Researcher: The target is dihydroneopterin aldolase from Alphaproteobacteria: MNTTKIIVRDFILPARIGIYPDEQQKTQNICVNVTLNLGDFRVAHDKIESTVSYADIIDEIRKQSGIHYNLVETLAEYIASFALTDSRVIDATVQVEKIEIYPDARVGCCITRSRS

The starting minibinder is: QELSPEQMEIFLDELPYFFAAQMPRMGGEPVFPFPGELTLELMEEYIEQLSEEQREQFREGFEEFLQRFRARFQ

Predicted starting complex, target first:
């Protein structure tokens, strides 16, 4: 079985996530991991247009720093939906973690969304 | 109008996913994005409810989507 995956690992960025007042007004660092399954995909040419760009994913995630989300799930859903706008993406797995709430734990969600 | 029939089919397959991605950003109530449930009628209704500022943001996002799409088919 031949598969290609595009990976964004351990993307740490400030975000406003949560329902508590201090979470709504202050940023906290979150950690985002994205895996895009392209299936049996082969790059036809050595050009960025011939592949699904992780740079587009990173740029879009970075824009979310200015937006407040109540839940990590909502941010994860957005990132997955954005990734699926490229039909070469069969499924997207997105993990969003709050890494500052507990000194000894990371908490969050991990979702996988596929094309219908 | 420069798209081939095959390219048009791909564009139309991707368009509902673009809309599903935009809906949470525009401040509307989140709808589970089952893109197969997004008809052209529902997409039009969504656009009609946008403020002027939201329409500009949607247009910017759509232009970015089109640029990425066209780049794949040079």
């Amino acid at each position: 079985m031949n598969t290609t995956k595009i990976i964004v690992r351990d993307f740490i960025l400030p975000a406003r996530i949560g329902i508590y007042p201090d979470e709504q007004q202050k940023t906290q660092n979150i950690c985002v991991n994205v895996t895009l399954n392209l299936g049996d995909f082969r790059v036809a040419h050595d050009k960025i247009e011939s592949t699904v760009s992780y740079a587009d994913i990173i740029d879009e995630i970075r824009k979310q720093s200015g937006i407040h989300y109540n839940l990590v799930e909502t941010l994860a859903e957005y990132i997955a939906s954005f990734a699926l706008t490229d039909s070469r993406v069969i499924d997207a797995t997105v993990q969003v973690e709050k890494i500052e709430i507990y000194p000894d734990a990371r908490v969050g969600c991990c979702i996988t969304r596929s094309r219908s | 109008q420069e798209l081939s029939p095959e390219q048009m089919e791909i564009f139309l397959d991707e368009l509902p996913y673009f809309f599903a991605a935009q809906m949470p950003r525009m401040g509307g109530e989140p709808v589970f994005p089952f893109p197969g449930e997004l008809t052209l009628e529902l997409m039009e209704e969504y656009i009609e409810q946008l403020s002027e500022e939201q329409r500009e943001q949607f247009r910017e996002g759509f232009e970015e989507f089109l640029q990425r799409f066209r780049a794949r088919f040079q």

Modeller: All structures and binding outcomes here are computed rather than measured.

Researcher: Is the binder's R25E variant an improvement over the starting design?

Modeller: No, it's a predicted step backward. R25, in the binder's first helix, forms a salt bridge with target E60 and both packs against and hydrogen-bonds to target Y78. Glutamate would bring a like charge toward E60, which may be why no reliable binding mode emerges.

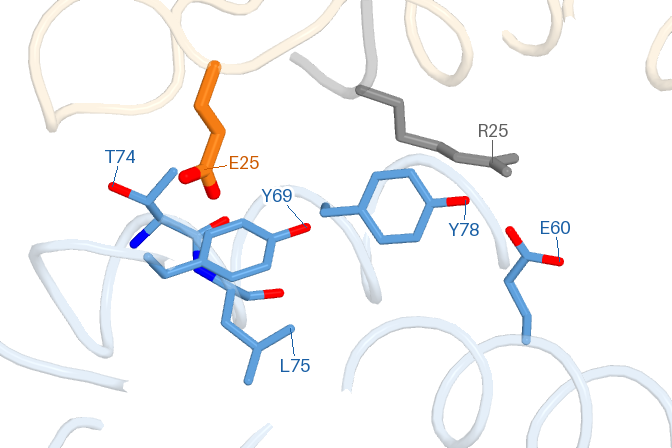
R25E overlaid on the earlier pose near target E60 and Y78, with the old side chain gray, the new one orange and target residues blue. The close-ups each come from a single predicted structure, whose polar contacts are dashed; only those that persist from model to model count as bonds in the text.

Researcher: How does A21M affect affinity?

Modeller: There's no discernible predicted effect. Binder A21, also in the first helix, sits against target S81 and F82. Methionine keeps both and reaches target Y78, but binder R25 loses its salt bridge, so the changes may cancel. Alanine stays.

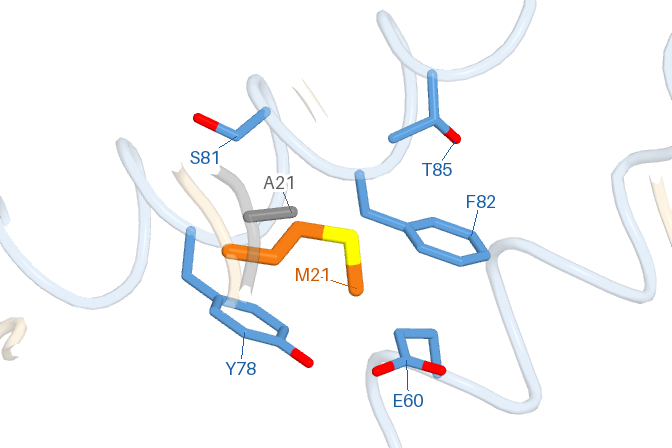
A21M with target Y78, S81 and F82.

Researcher: Say we engineer R25Y into the binder. Gain, loss, or no real change?

Modeller: A predicted loss, with no dependable placement on the target. A ring might seem suited to target Y78, but tyrosine apparently cannot replace arginine's flexible reach and positive charge.

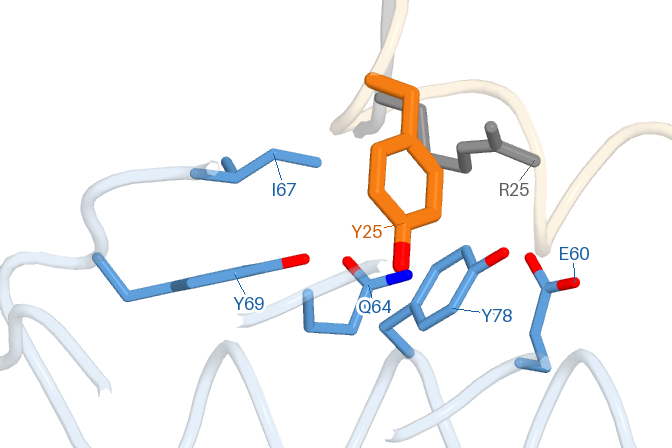
R25Y overlaid on the earlier pose near target E60 and Y78.

Researcher: Is Y17F/P24L/F34N a gain or a loss, in your view?

Modeller: Seemingly a gain in the model, and it becomes the running best. Binder F17 still packs against target L84, T85 and R115, giving up tyrosine's hydrogen bond to the target S116 backbone. L24 reaches target E77 and Y78, where proline made no steady contact, while loop position 34 stays off the interface. Binder A21 trades target F82 for Y78, and binder R68 loses target D56. Leucine's added packing and better helix propensity could help, but no mutation is isolated.

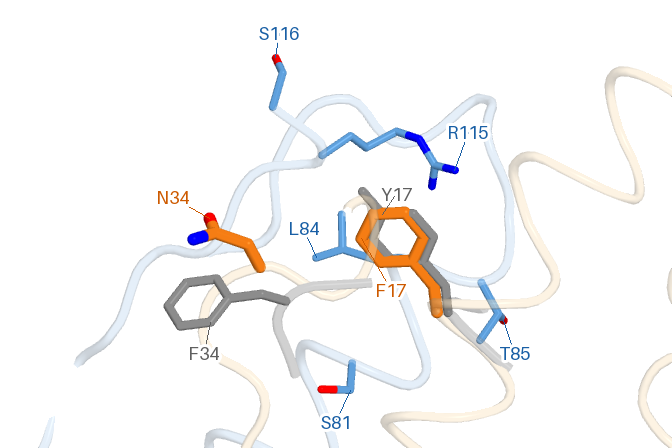
Y17F and F34N, with target L84, T85, R115 and S116.

Researcher: Does R72K improve on the running best?

Modeller: No, it's computed to be on par, so arginine stays. R72, in the binder's third helix, forms a salt bridge with target D86 and lies against the like-charged target R88. Lysine only grazes that region, suggesting the bridge is dispensable, at least with a positive charge retained.

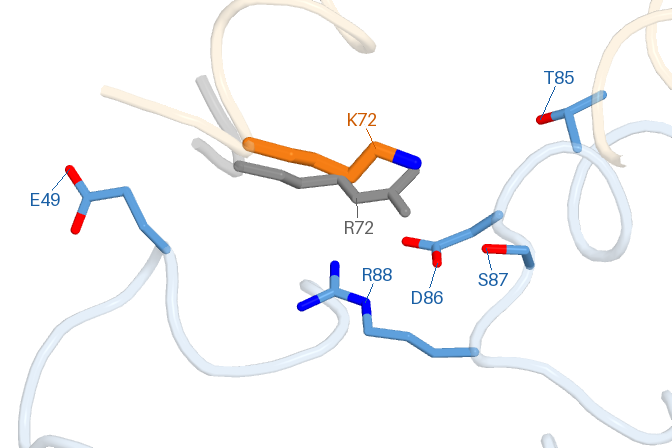
R72K with target E49, D86 and R88.

Researcher: What does E14M/R72S do to affinity?

Modeller: Predicted affinity falls sharply, and the complex becomes uncertain. E14, in the binder's first helix, packs along target T85, D86 and S87, hydrogen-bonding to both the backbone and side chain of S87 despite D86's nearby negative charge. Methionine is poorly suited to those bonds, and serine cannot replace R72's salt bridge. Either could be responsible.

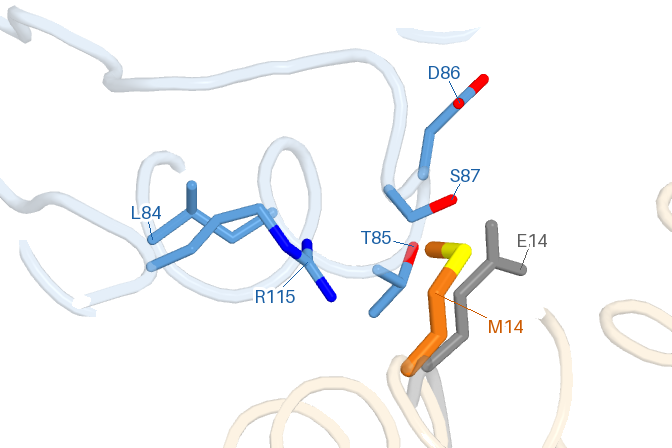
E14M overlaid on the earlier pose near target T85, D86 and S87.

Researcher: Suppose we put in F18S. Gain, loss, or neither?

Modeller: A predicted gain, which we carry forward. Binder F18 rests on target T85. Serine hardly reaches it, and F65 from the binder's third helix packs there instead. Removing one ring may let the other settle against the target.

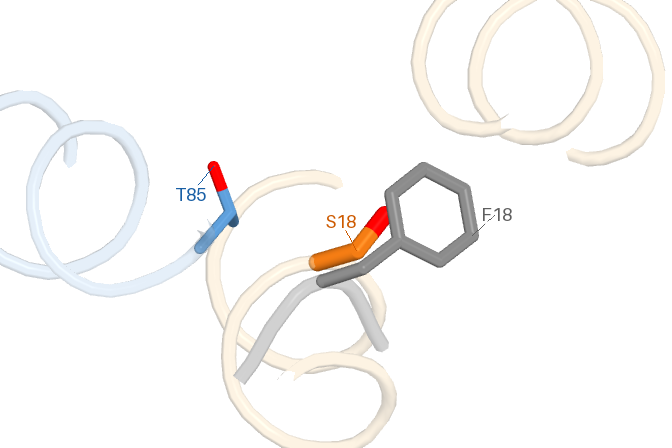
F18S with target T85.

Researcher: Would you call A21K/R72Y a gain or a loss?

Modeller: A large loss, by the prediction. The binder adopts a different pose, with K21 against target F82 and T85 instead of Y78 and S81. Y72 only brushes target E49, and the bridge to target D86 is gone. A charged side chain may fit poorly at 21, though this step cannot separate the mutations.

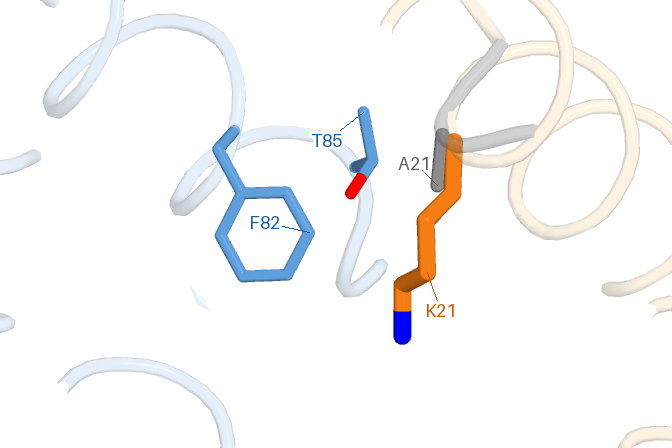
A21K with target F82 and T85, the old binder overlaid on the new pose.

Researcher: Is V31L an improvement over the running best?

Modeller: No, it's predicted to be a long way backward, with no convincing pose. Binder V31 lies in a loop without steady target contact, so the contacts don't explain this.

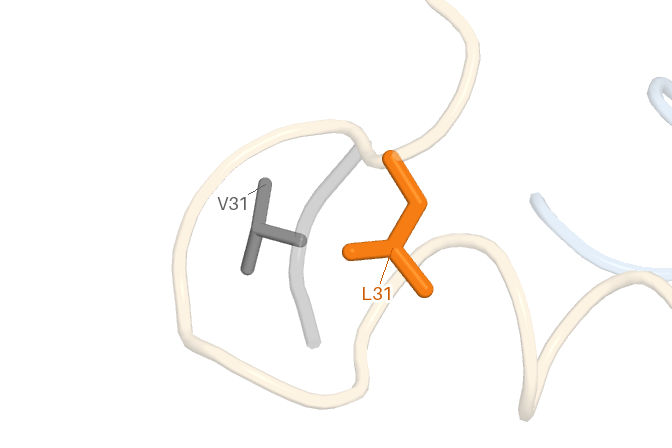
V31L overlaid on the earlier pose, with no target residue close enough to draw.

Researcher: Evaluate the effect of R68A on affinity.

Modeller: Computed affinity decreases greatly. R68, in the binder's third helix, lies against target F82, whereas alanine makes no lasting contact. Arginine's long chain and flat, charged tip suit an aromatic surface, so losing that cover probably explains the drop.

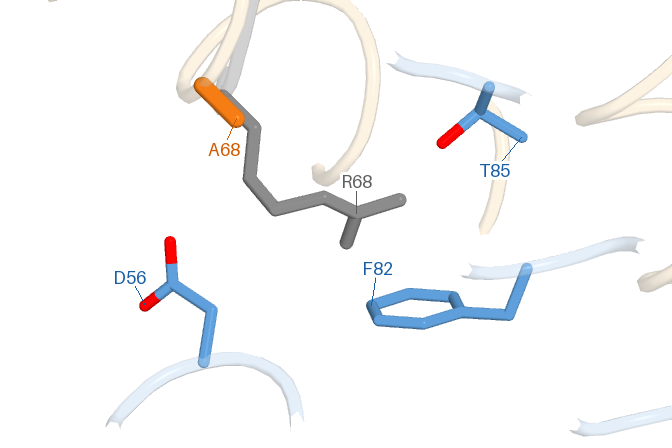
R68A with target D56, F82 and T85.

Researcher: Say we introduce A21Y/R25Q. Gain, loss, or no real change?

Modeller: A heavy predicted loss, leaving the binder without a clear placement. Tyrosine may crowd the spot where binder A21 meets target Y78 and S81. Glutamine removes the charge of binder R25, which here pairs with target E60 while packing on target I67 and Y78. Both could contribute.

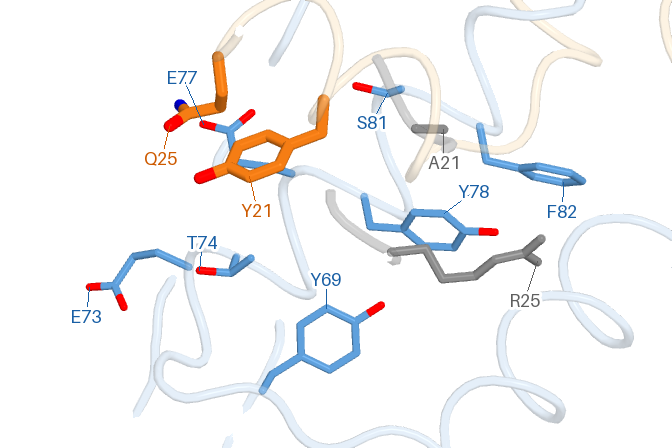
A21Y and R25Q overlaid on the earlier pose near target E77, Y78, S81 and F82.

Researcher: How do you read I10F/F17Y, as a gain or a loss?

Modeller: Seemingly a loss in the model. Binder position 10 only skims target S87 with either side chain, and Y17 packs against target L84, T85 and R115 just as phenylalanine does. The contacts offer no explanation.

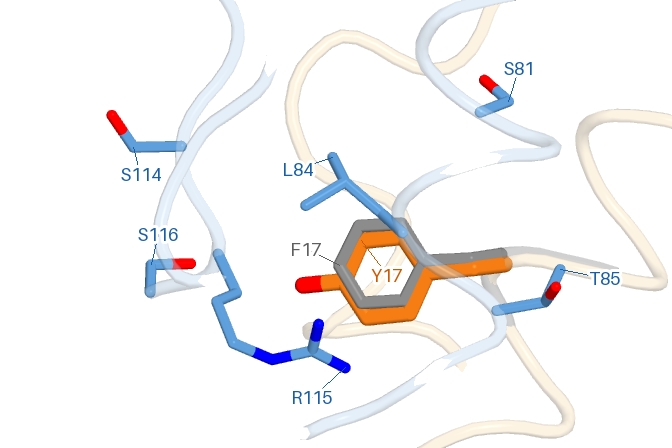
F17Y with target L84, T85 and R115.

Researcher: Does L24Y/F65S beat the running best?

Modeller: No, it's expected to bind less well. Binder Y24 keeps leucine's contacts with target E77 and Y78, but S65 loses phenylalanine's packing on target T85. Binder D13 also loses its salt bridge with target R115, although binder E64 is no longer near the like-charged target E60. The lost packing and bridge are plausible causes, without clearing L24Y.

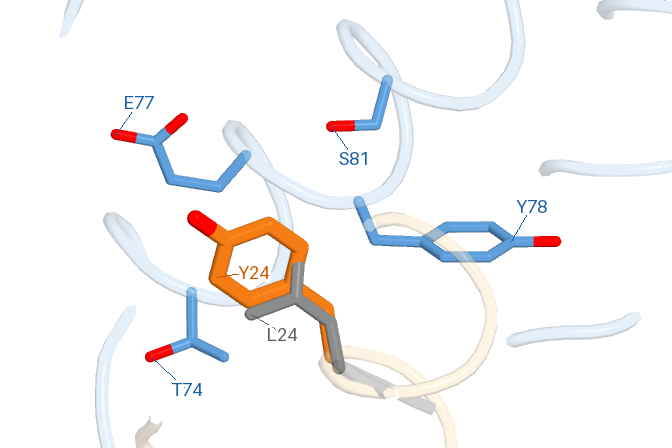
L24Y with target E77 and Y78.

Researcher: What is the effect of Q22E/G27F on affinity?

Modeller: Predicted affinity increases, making this the running best. Both positions are in the binder's first helix, and neither touches the target steadily before or after. Replacing glycine might firm up the helix, but the contacts don't account for the result.

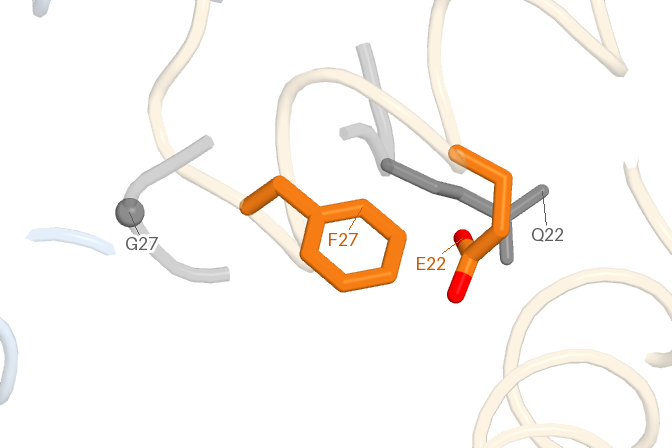
Q22E and G27F, with no target residue close enough to draw.

Researcher: And if we engineer in E14N/F17Y/L24S?

Modeller: A large predicted loss, with no trustworthy pose. Asparagine is shorter than binder E14 and may miss the hydrogen bonds to target S87. Serine offers little of leucine's packing on target E77 and Y78, and tyrosine adds a hydroxyl beside target L84, T85 and R115. Their shares can't be separated.

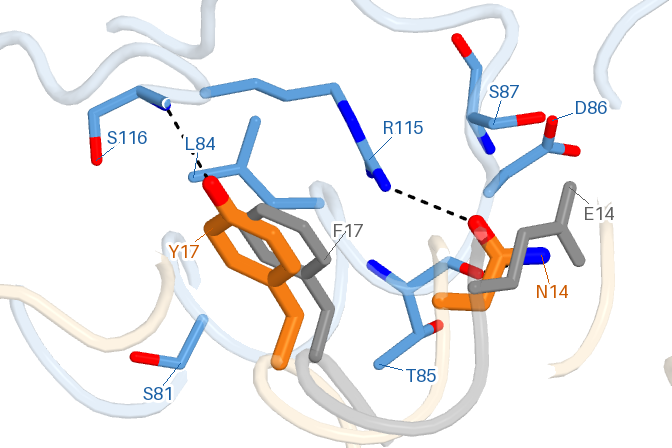
E14N and F17Y with target L84, T85, S87 and R115.

Researcher: In your view, is A21D/R68H a gain or a loss?

Modeller: Seemingly a severe loss, as the model finds no settled binding mode. Aspartate puts a charge where binder A21 sits close against target S81. Histidine lacks the reach of binder R68, which here spans target D56 and F82. That fits the R68A result, though both mutations may hurt.

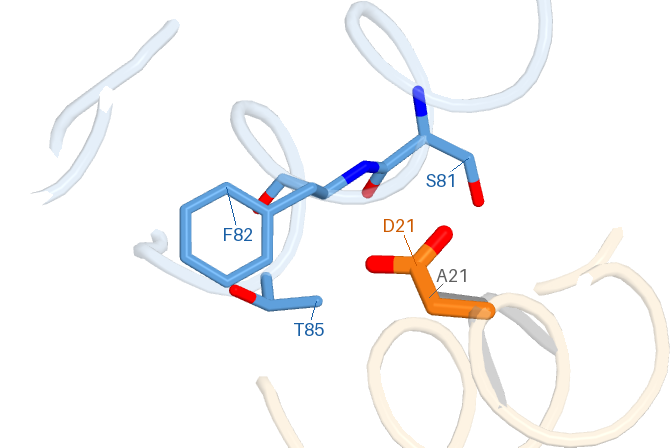
A21D overlaid on the earlier pose near target S81, F82 and T85.

Researcher: Is V31L/L42E an improvement over the running best?

Modeller: Yes, a predicted improvement, and we keep both. Neither the binder's loop position 31 nor position 42 in its second helix contacts the target steadily, but binder A21 gains a backbone hydrogen bond to target S81, so the effect seems indirect. V31L alone fared very badly earlier. The difference could lie in L42E or in the intervening Q22E/G27F.

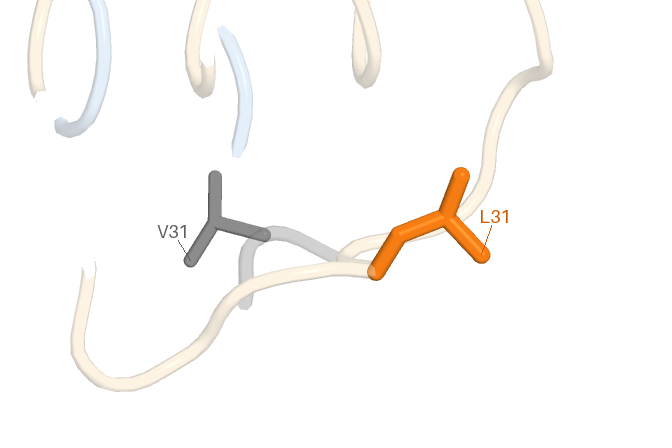
V31L, with the old binder overlaid on the new pose and no target residue close enough to draw.

Researcher: How does affinity respond to E14T/S18L?

Modeller: It drops steeply in the prediction, and the pose is unresolved. Threonine is probably too short for binder E14's hydrogen bonds to target S87. Leucine restores bulk at binder position 18, possibly competing with binder F65 for target T85. Neither mutation is kept.

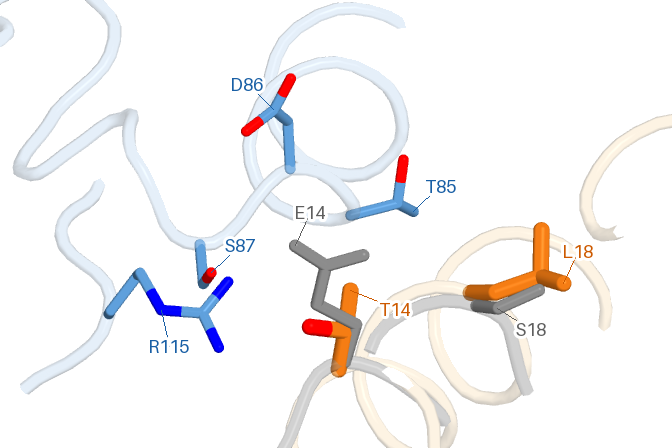
E14T and S18L overlaid on the earlier pose near target T85, D86 and S87.

Researcher: Which design is best overall?

Modeller: The one carrying Y17F/F18S/Q22E/P24L/G27F/V31L/F34N/L42E, predicted to bind far better than the start through a confidently modelled interface: QELSPEQMEIFLDELPFSFAAEMLRMFGEPLFPNPGELTLEEMEEYIEQLSEEQREQFREGFEEFLQRFRARFQ

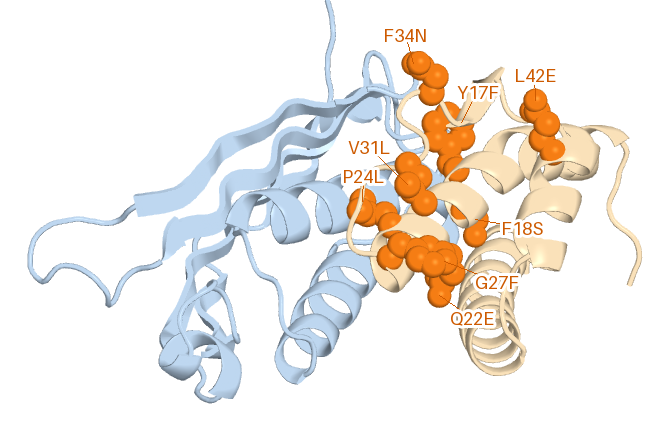
The final complex, with the target pale blue, the binder pale orange and side chains that differ from the start as orange spheres.

Researcher: What does this target want from a binder?

Modeller: The predictions favor packing along the target helix from E77 to T85. On the binder, that means phenylalanine at 17 against target L84, T85 and R115, alanine at 21 against target S81, and leucine at 24 against target E77 and Y78. A small residue at 18 seems to leave room for binder F65 on target T85.

They also favor arginine at binder 68, over target F82, and at binder 25, against target Y78, even though R25's salt bridge is absent from the final model. Around this patch, binder E14 hydrogen-bonds to target S87, while binder D13, E64 and R72 pair with target R115, K63 and D86, respectively. Lysine is tolerated at 72, as is methionine at 21.

The predictions argue against shortening R68 or putting glutamate or tyrosine at 25. Replacing E14, or placing a charged or aromatic residue at 21, also looks unfavorable, though those mutations only appear alongside others. Positions away from the interface can shift predicted binding either way, so each needs judging in the sequence it will join.